# Reshaping a nanobody against a bacterial putative acyl carrier protein

The target was a putative acyl carrier protein from bacteria.

Target sequence: MNQADIIAKLQTIFDTVLLDPAVLTPATTAKDVPEWDSLTHISLMVTVEKEFSVRFRVGEVENARNVGELADLILKRMKEA

Starting nanobody, numbered sequentially rather than by an antibody scheme: EVQLVESGGGLVQPGRSLTLSCAASGFTDDFYGGGWYRQAPGKQRELVAAIIFGSTEYADSVKGRFTISRDNAKNSIYLQMNSLRPEDTALYYCARNRLNSRGILELVWGQGTQVTVSS

The predicted pose of the binder on its target:
Amino acid sequence: MNQADIIAKLQTIFDTVLLDPAVLTPATTAKDVPEWDSLTHISLMVTVEKEFSVRFRVGEVENARNVGELADLILKRMKEA
Amino acid sequence: EVQLVESGGGLVQPGRSLTLSCAASGFTDDFYGGGWYRQAPGKQRELVAAIIFGSTEYADSVKGRFTISRDNAKNSIYLQMNSLRPEDTALYYCARNRLNSRGILELVWGQGTQVTVSS
């Protein structure tokens, strides 16, 4: 599973959780997704943890600057499981 | 069935105050997050105030004027709106996270209550 595969699954998660999700690319930031706010963030991240069977450390998701970095973090946590 | 019902909206003059209430029914899970959004005509819906895992957050435009609070016993969240301005005119929605039967944390919405600030 590579970064592109993770982003494709993230797109499905965003489509499920958000009403009008943006198309995700590695460069996509939270500012590019208007519906991505503090409340929707916890819905998205809980769903990501469930769908990929990973657990994030406190604060580390917030350090990802874009979807590409988030996908890399997911890959890293999947390899550690 | 889960439901959120907002109340407390109305027409008020600039500088006055309103308290919005959001009563939750049918929720059986713990409180994860909840808050208030608003949408003015022709604008995108925006998060105004939230309580997330016990911490409060506010949009910059309302800091110092609005206060969000929660009453566990009444299963309700409130928005105290002070020093209201015409630009606060909007339909205000309550929203709350709910853990569904698939284990996904979804966002449940109320129907909205109108706040109009006009002289």

All the structures and outcomes here are computed predictions, and none was measured in the lab.

## Mutant 1: E106L

Glu106, in the nanobody's CDR3 loop, only grazed the target's Ser43. The predicted verdict on E106L was improved binding, and this mutant became the current lead.

Leu106 settled against target Val17, and the backbone of neighbouring Leu105 gained a hydrogen bond to target Thr47. A hydrophobic side chain probably suited the surface around Val17 better than a carboxylate did.

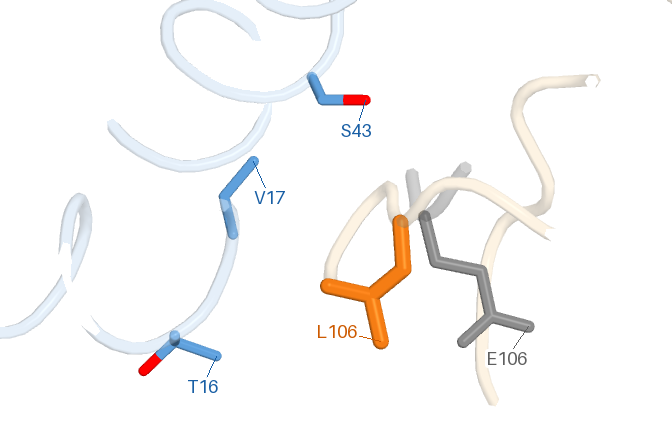
E106L near target Thr16, Val17 and Ser43, with the old side chain in gray, the new one in orange and target residues in blue. In every panel, a dashed line is a polar contact in that particular model; the text counts only contacts that most of the models share.

## Mutant 2: L107F

Next along CDR3, Leu107 rested against the target's Leu39. The L107F variant was predicted to bind less avidly than the current lead, so leucine stayed.

The mutant could not be placed reliably on the target. The rigid ring may have been too bulky, but there were no dependable contacts to check this against.

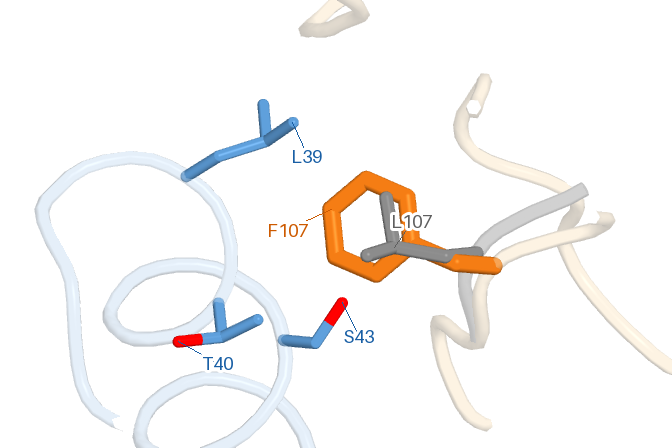
L107F with target Leu39, Thr40 and Ser43.

## Mutant 3: I104H

Ile104 in CDR3 leaned on Thr47, in a target helix. Going by the prediction, I104H probably improved binding a great deal, and it joined E106L in the current lead.

His104 kept the Thr47 contact and also reached target Glu51, lying against it and forming a hydrogen bond. That bond, which isoleucine's side chain cannot make, was the likely source of the gain.

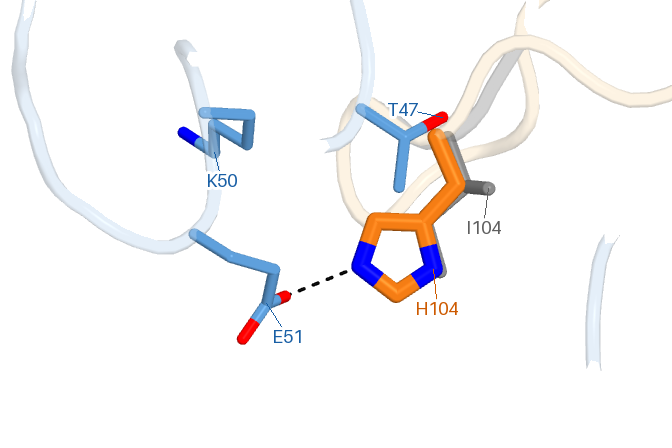
I104H alongside target Thr47, Lys50 and Glu51.

## Mutant 4: N97V

Asn97, near the start of CDR3, hydrogen-bonded to target Ser43. With N97V, predicted binding deteriorated sharply relative to the current lead, and the swap was dropped.

Val97 touched target Leu39, and the nanobody's Leu106 picked up target Thr16, but the bond to Ser43 was gone. The extra packing apparently could not make up for taking away the serine's polar partner.

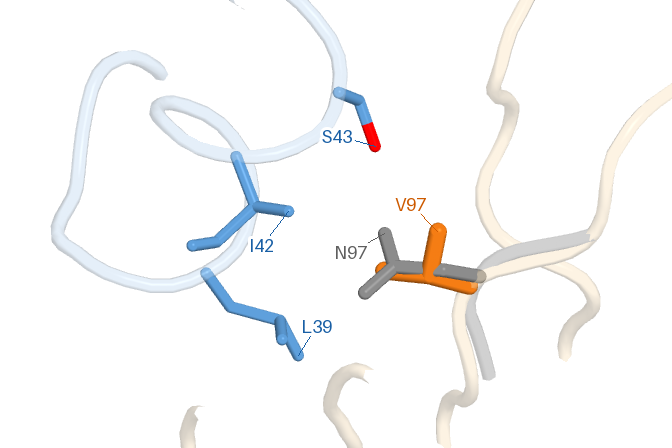
N97V with target Leu39, Ile42 and Ser43.

## Mutant 5: I52Y

In CDR2, Ile52 sat against the target's Ser38, Leu39 and Ile42. The model said I52Y left the interface about as strong as before, so the current lead stood.

Tyr52 kept Ser38 and Ile42 but let go of Leu39. The nanobody's Leu47 and Ala50 now met Leu39, and Asn97 bonded to its backbone, while Leu107 lost target Leu39 and Thr40. Gains and losses seemed to cancel.

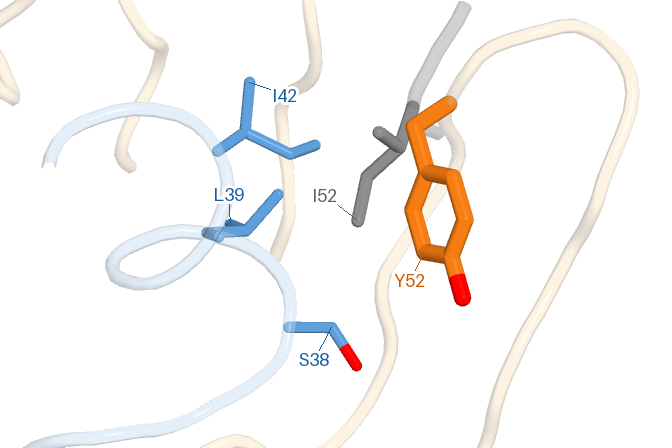
I52Y beside target Ser38, Leu39 and Ile42.

## Mutant 6: G35L

Gly35 in CDR1 made only glancing contact with target Leu39. The computed verdict on G35L was greatly reduced binding, and glycine was retained.

No trustworthy binding arrangement emerged. One possibility is that glycine, having no side chain, left a hollow that Leu39 needed.

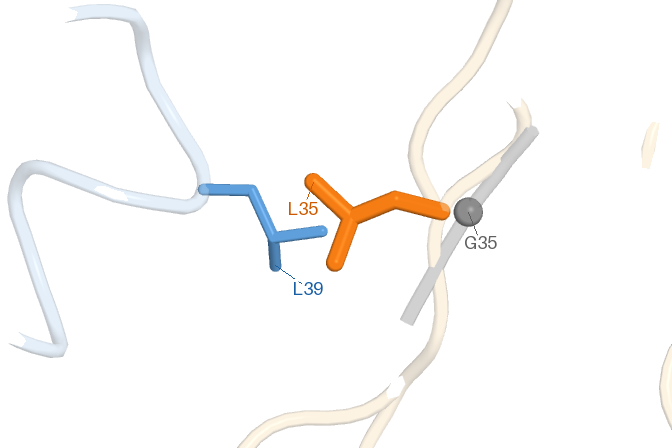
G35L laid onto the earlier design's pose, next to target Leu39.

## Mutant 7: L107I

In the current lead, CDR3's Leu107 contacted target Leu39 and Thr40. The L107I variant was expected to bind about as well as that design and was not adopted.

Ile107 kept Thr40 and traded Leu39 for target Ser43. The nanobody's Asn97 gained packing against Leu39 and a hydrogen bond to its backbone, while Leu106 lost target Val17. An aliphatic residue of the same size seemed to fit where phenylalanine had not.

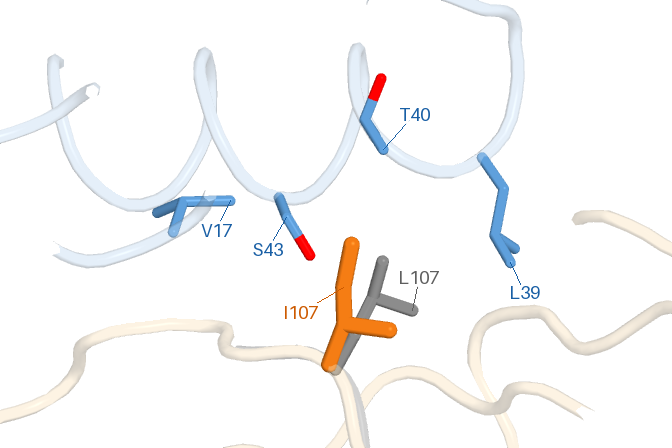
L107I with target Val17, Leu39, Thr40 and Ser43.

## Mutant 8: G33W

Gly33 in CDR1 just brushed target Leu39. As modelled, G33W probably impaired binding severely, and it was set aside.

The complex had no dependable predicted geometry, so crowding by the large indole ring remained only a plausible guess.

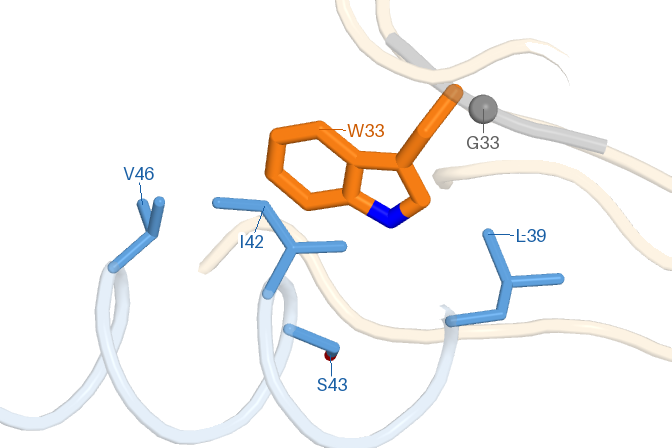
G33W with target Leu39, Ile42, Ser43 and Val46.

## Mutant 9: F31I

Phe31, also in CDR1, had no consistent contact with the target. For F31I, predicted binding fell far below that of the current lead, so phenylalanine stayed.

Ile31 made no lasting contact either, so contacts did not explain the result. The ring may have helped hold the loop in shape.

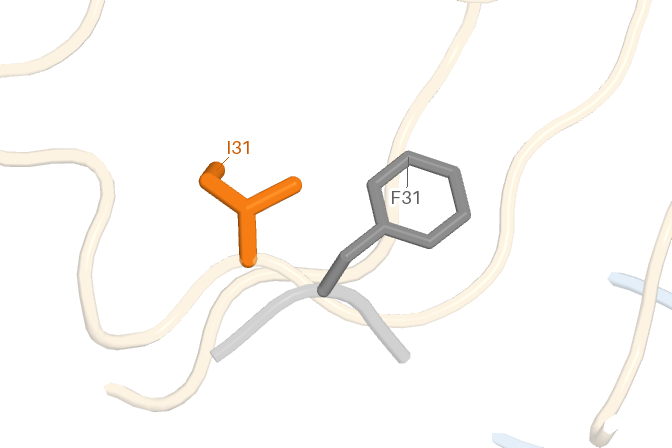
F31I, with no target residue close enough to draw.

## Mutant 10: R102D

Arg102 in CDR3 lay just within reach of target Lys50. The model said R102D weakened the interface, and the swap was discarded.

Asp102 was similarly marginal, but the nanobody's His104 lost its packing against target Glu51. Reversing the charge near that glutamate may have shifted the loop, and no salt bridge to Lys50 formed to compensate.

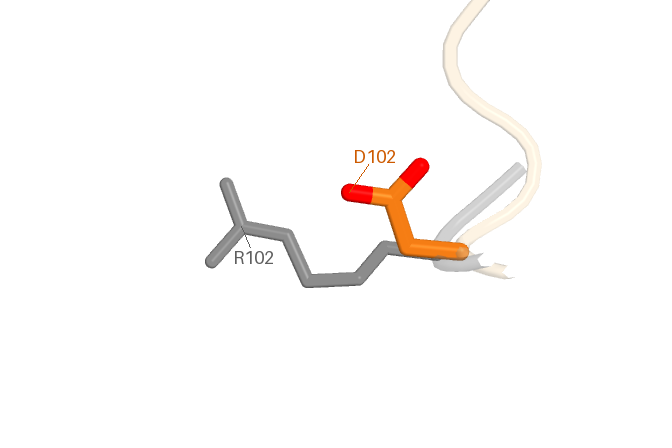
R102D, with no target residue near enough to appear.

## Mutant 11: G34L

Gly34 in CDR1 skimmed target Leu39. The predicted verdict on G34L was much reduced binding, leaving the current lead in place.

Leu34 still hardly met Leu39, and the contacts offered no explanation. Glycine may have allowed a backbone shape or tight internal fit that leucine could not.

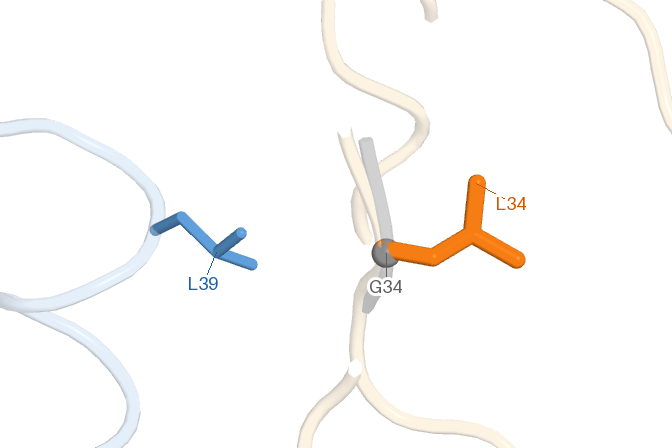
G34L near target Leu39.

## Mutant 12: N97H

CDR3's Asn97 still had its hydrogen bond to target Ser43. The N97H variant was predicted to bind more avidly than the current lead, and replaced it.

His97 kept that bond, added one to the backbone of target Leu39, and pressed against Leu39 and Ile42. The nanobody's Leu47 and Ala50 also closed on Leu39, although Leu107 lost target Thr40 and Trp109 lost target Leu19. Histidine probably succeeded by adding packing without giving up the polar link, as valine had.

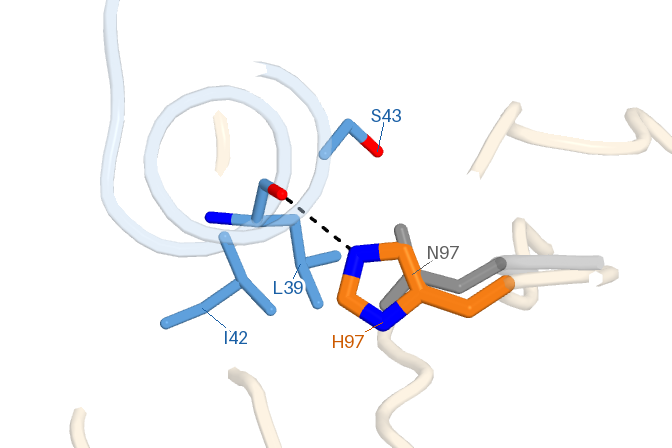
N97H with target Leu39, Ile42 and Ser43.

## Mutant 13: F53S

Phe53 in CDR2 lay against target Ile42. By the model's estimate, F53S probably made little difference to binding, and it was not carried forward.

Ser53 had no persistent target contact, while a salt bridge appeared between the nanobody's Arg45 and target Glu35. Either the ring contributed little or the new bridge offset its loss.

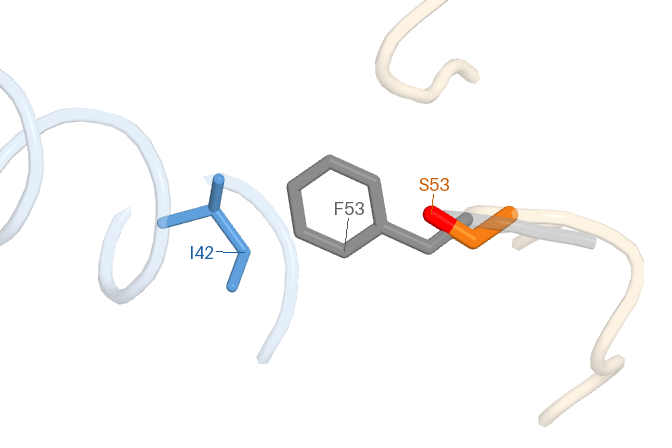
F53S beside target Ile42.

## Mutant 14: L105K

Leu105 in CDR3 nestled among target Ile42, Ser43 and Val46, its backbone hydrogen-bonded to Ser43 and Thr47. With L105K, computed binding deteriorated steeply relative to the current lead, which kept its leucine.

Lys105 held on to Val46 and the bond to Ser43, but lost the other packing and the bond to Thr47. A charged side chain likely matched this largely hydrophobic patch of helix poorly.

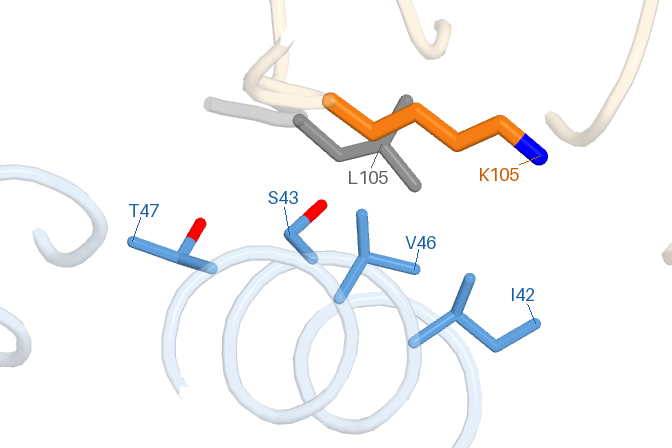
L105K with target Ile42, Ser43, Val46 and Thr47.

## Mutant 15: L105D

This swap put a short, acidic residue in place of the same Leu105, next to target Ile42, Ser43 and Val46. The model said L105D greatly weakened the interface, and it was rejected.

No reliable bound structure was found. With either charge faring badly, the position appeared to need a nonpolar side chain.

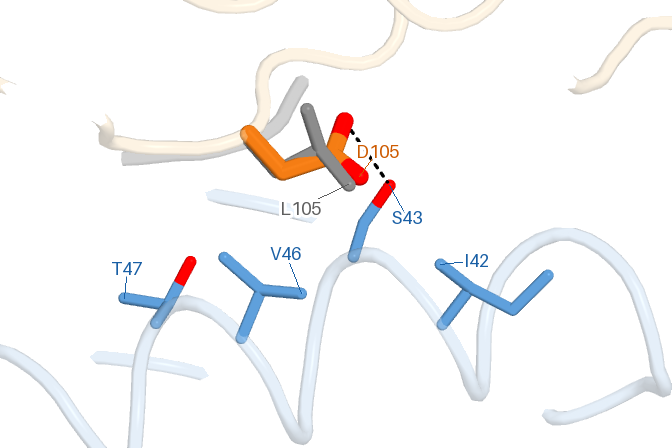
L105D with target Ile42, Ser43, Val46 and Thr47.

## Mutant 16: I52W

CDR2's Ile52 still touched target Ser38, Leu39 and Ile42. The modelled verdict on I52W was heavily reduced binding, so isoleucine remained.

Like tyrosine, Trp52 kept Ser38 and Ile42, while both it and the nanobody's Leu107 lost Leu39. This time no new contacts compensated. The larger ring may have been harder to accommodate, though the two swaps were made in different leads.

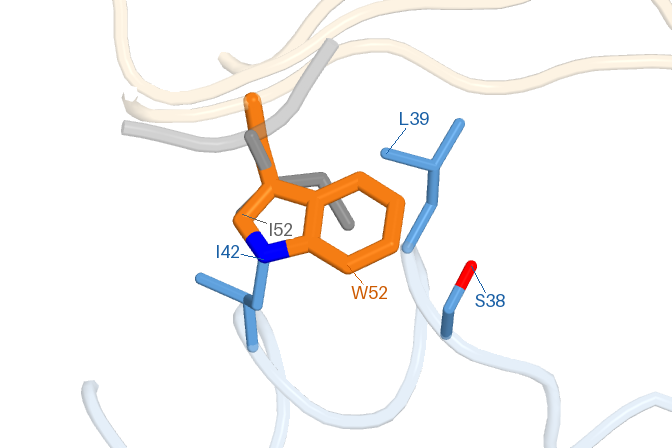
I52W beside target Ser38, Leu39 and Ile42.

## Mutant 17: L106E

Leu106 in CDR3 covered target Thr16 and Val17, and this swap restored the original glutamate. The L106E variant was expected to bind far less avidly than the current lead and was not kept.

Glu106 again merely grazed target Ser43. Elsewhere, the nanobody's Arg102 formed a salt bridge with target Glu51, His104 met target Lys50, and Leu107 regained target Thr40. These gains apparently could not replace the lost hydrophobic contact.

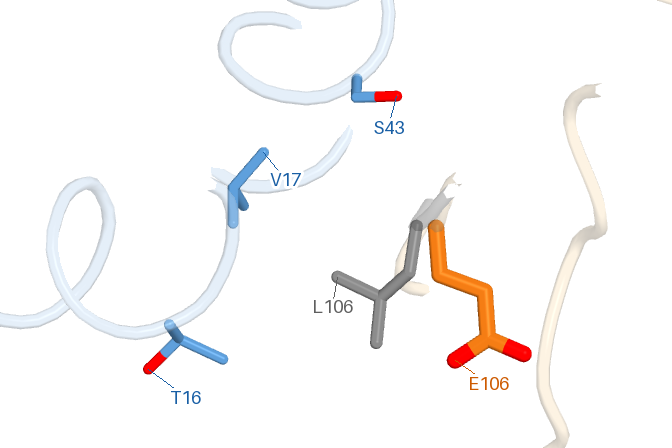
L106E near target Thr16, Val17 and Ser43.

## The final design

The best design carried E106L/I104H/N97H. It was predicted to bind far better than the starting nanobody, with a confidently modelled interface.

Final sequence: EVQLVESGGGLVQPGRSLTLSCAASGFTDDFYGGGWYRQAPGKQRELVAAIIFGSTEYADSVKGRFTISRDNAKNSIYLQMNSLRPEDTALYYCARHRLNSRGHLLLVWGQGTQVTVSS

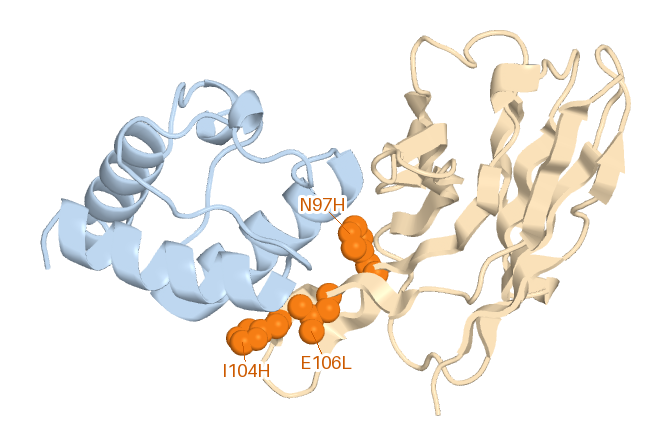
The final complex, with the target in pale blue, the nanobody in pale orange and side chains that differ from the start as orange spheres.

## What this target wants from a binder

The predictions favored a binder that surrounded target Leu39 and followed its helix through Ile42, Ser43, Val46 and Thr47 to Glu51. In CDR3, that meant leucine at 105 against the helix, leucine at 106 over target Thr16 and Val17, and leucine or isoleucine at 107. Histidine was favored at 97 and 104, where it combined packing with hydrogen bonds: His97 to target Ser43 and the Leu39 backbone, and His104 to target Glu51.

Outside CDR3, the nanobody's Tyr37, Leu47, Ala50 and Ile52 completed the enclosure of Leu39, while Tyr37 and Glu57 hydrogen-bonded to target Asp37 and Ser38, respectively. Of these, only Ile52 was varied, and it tolerated tyrosine. Its neighbour Phe53 looked replaceable.

The predictions argued against charge at binder position 105, glutamate at 106, aspartate at 102, valine at 97, phenylalanine at 107 and tryptophan at 52. They also favored keeping Phe31 and avoiding bulk at Gly33, Gly34 and Gly35, even though these CDR1 residues made little or no contact with the target.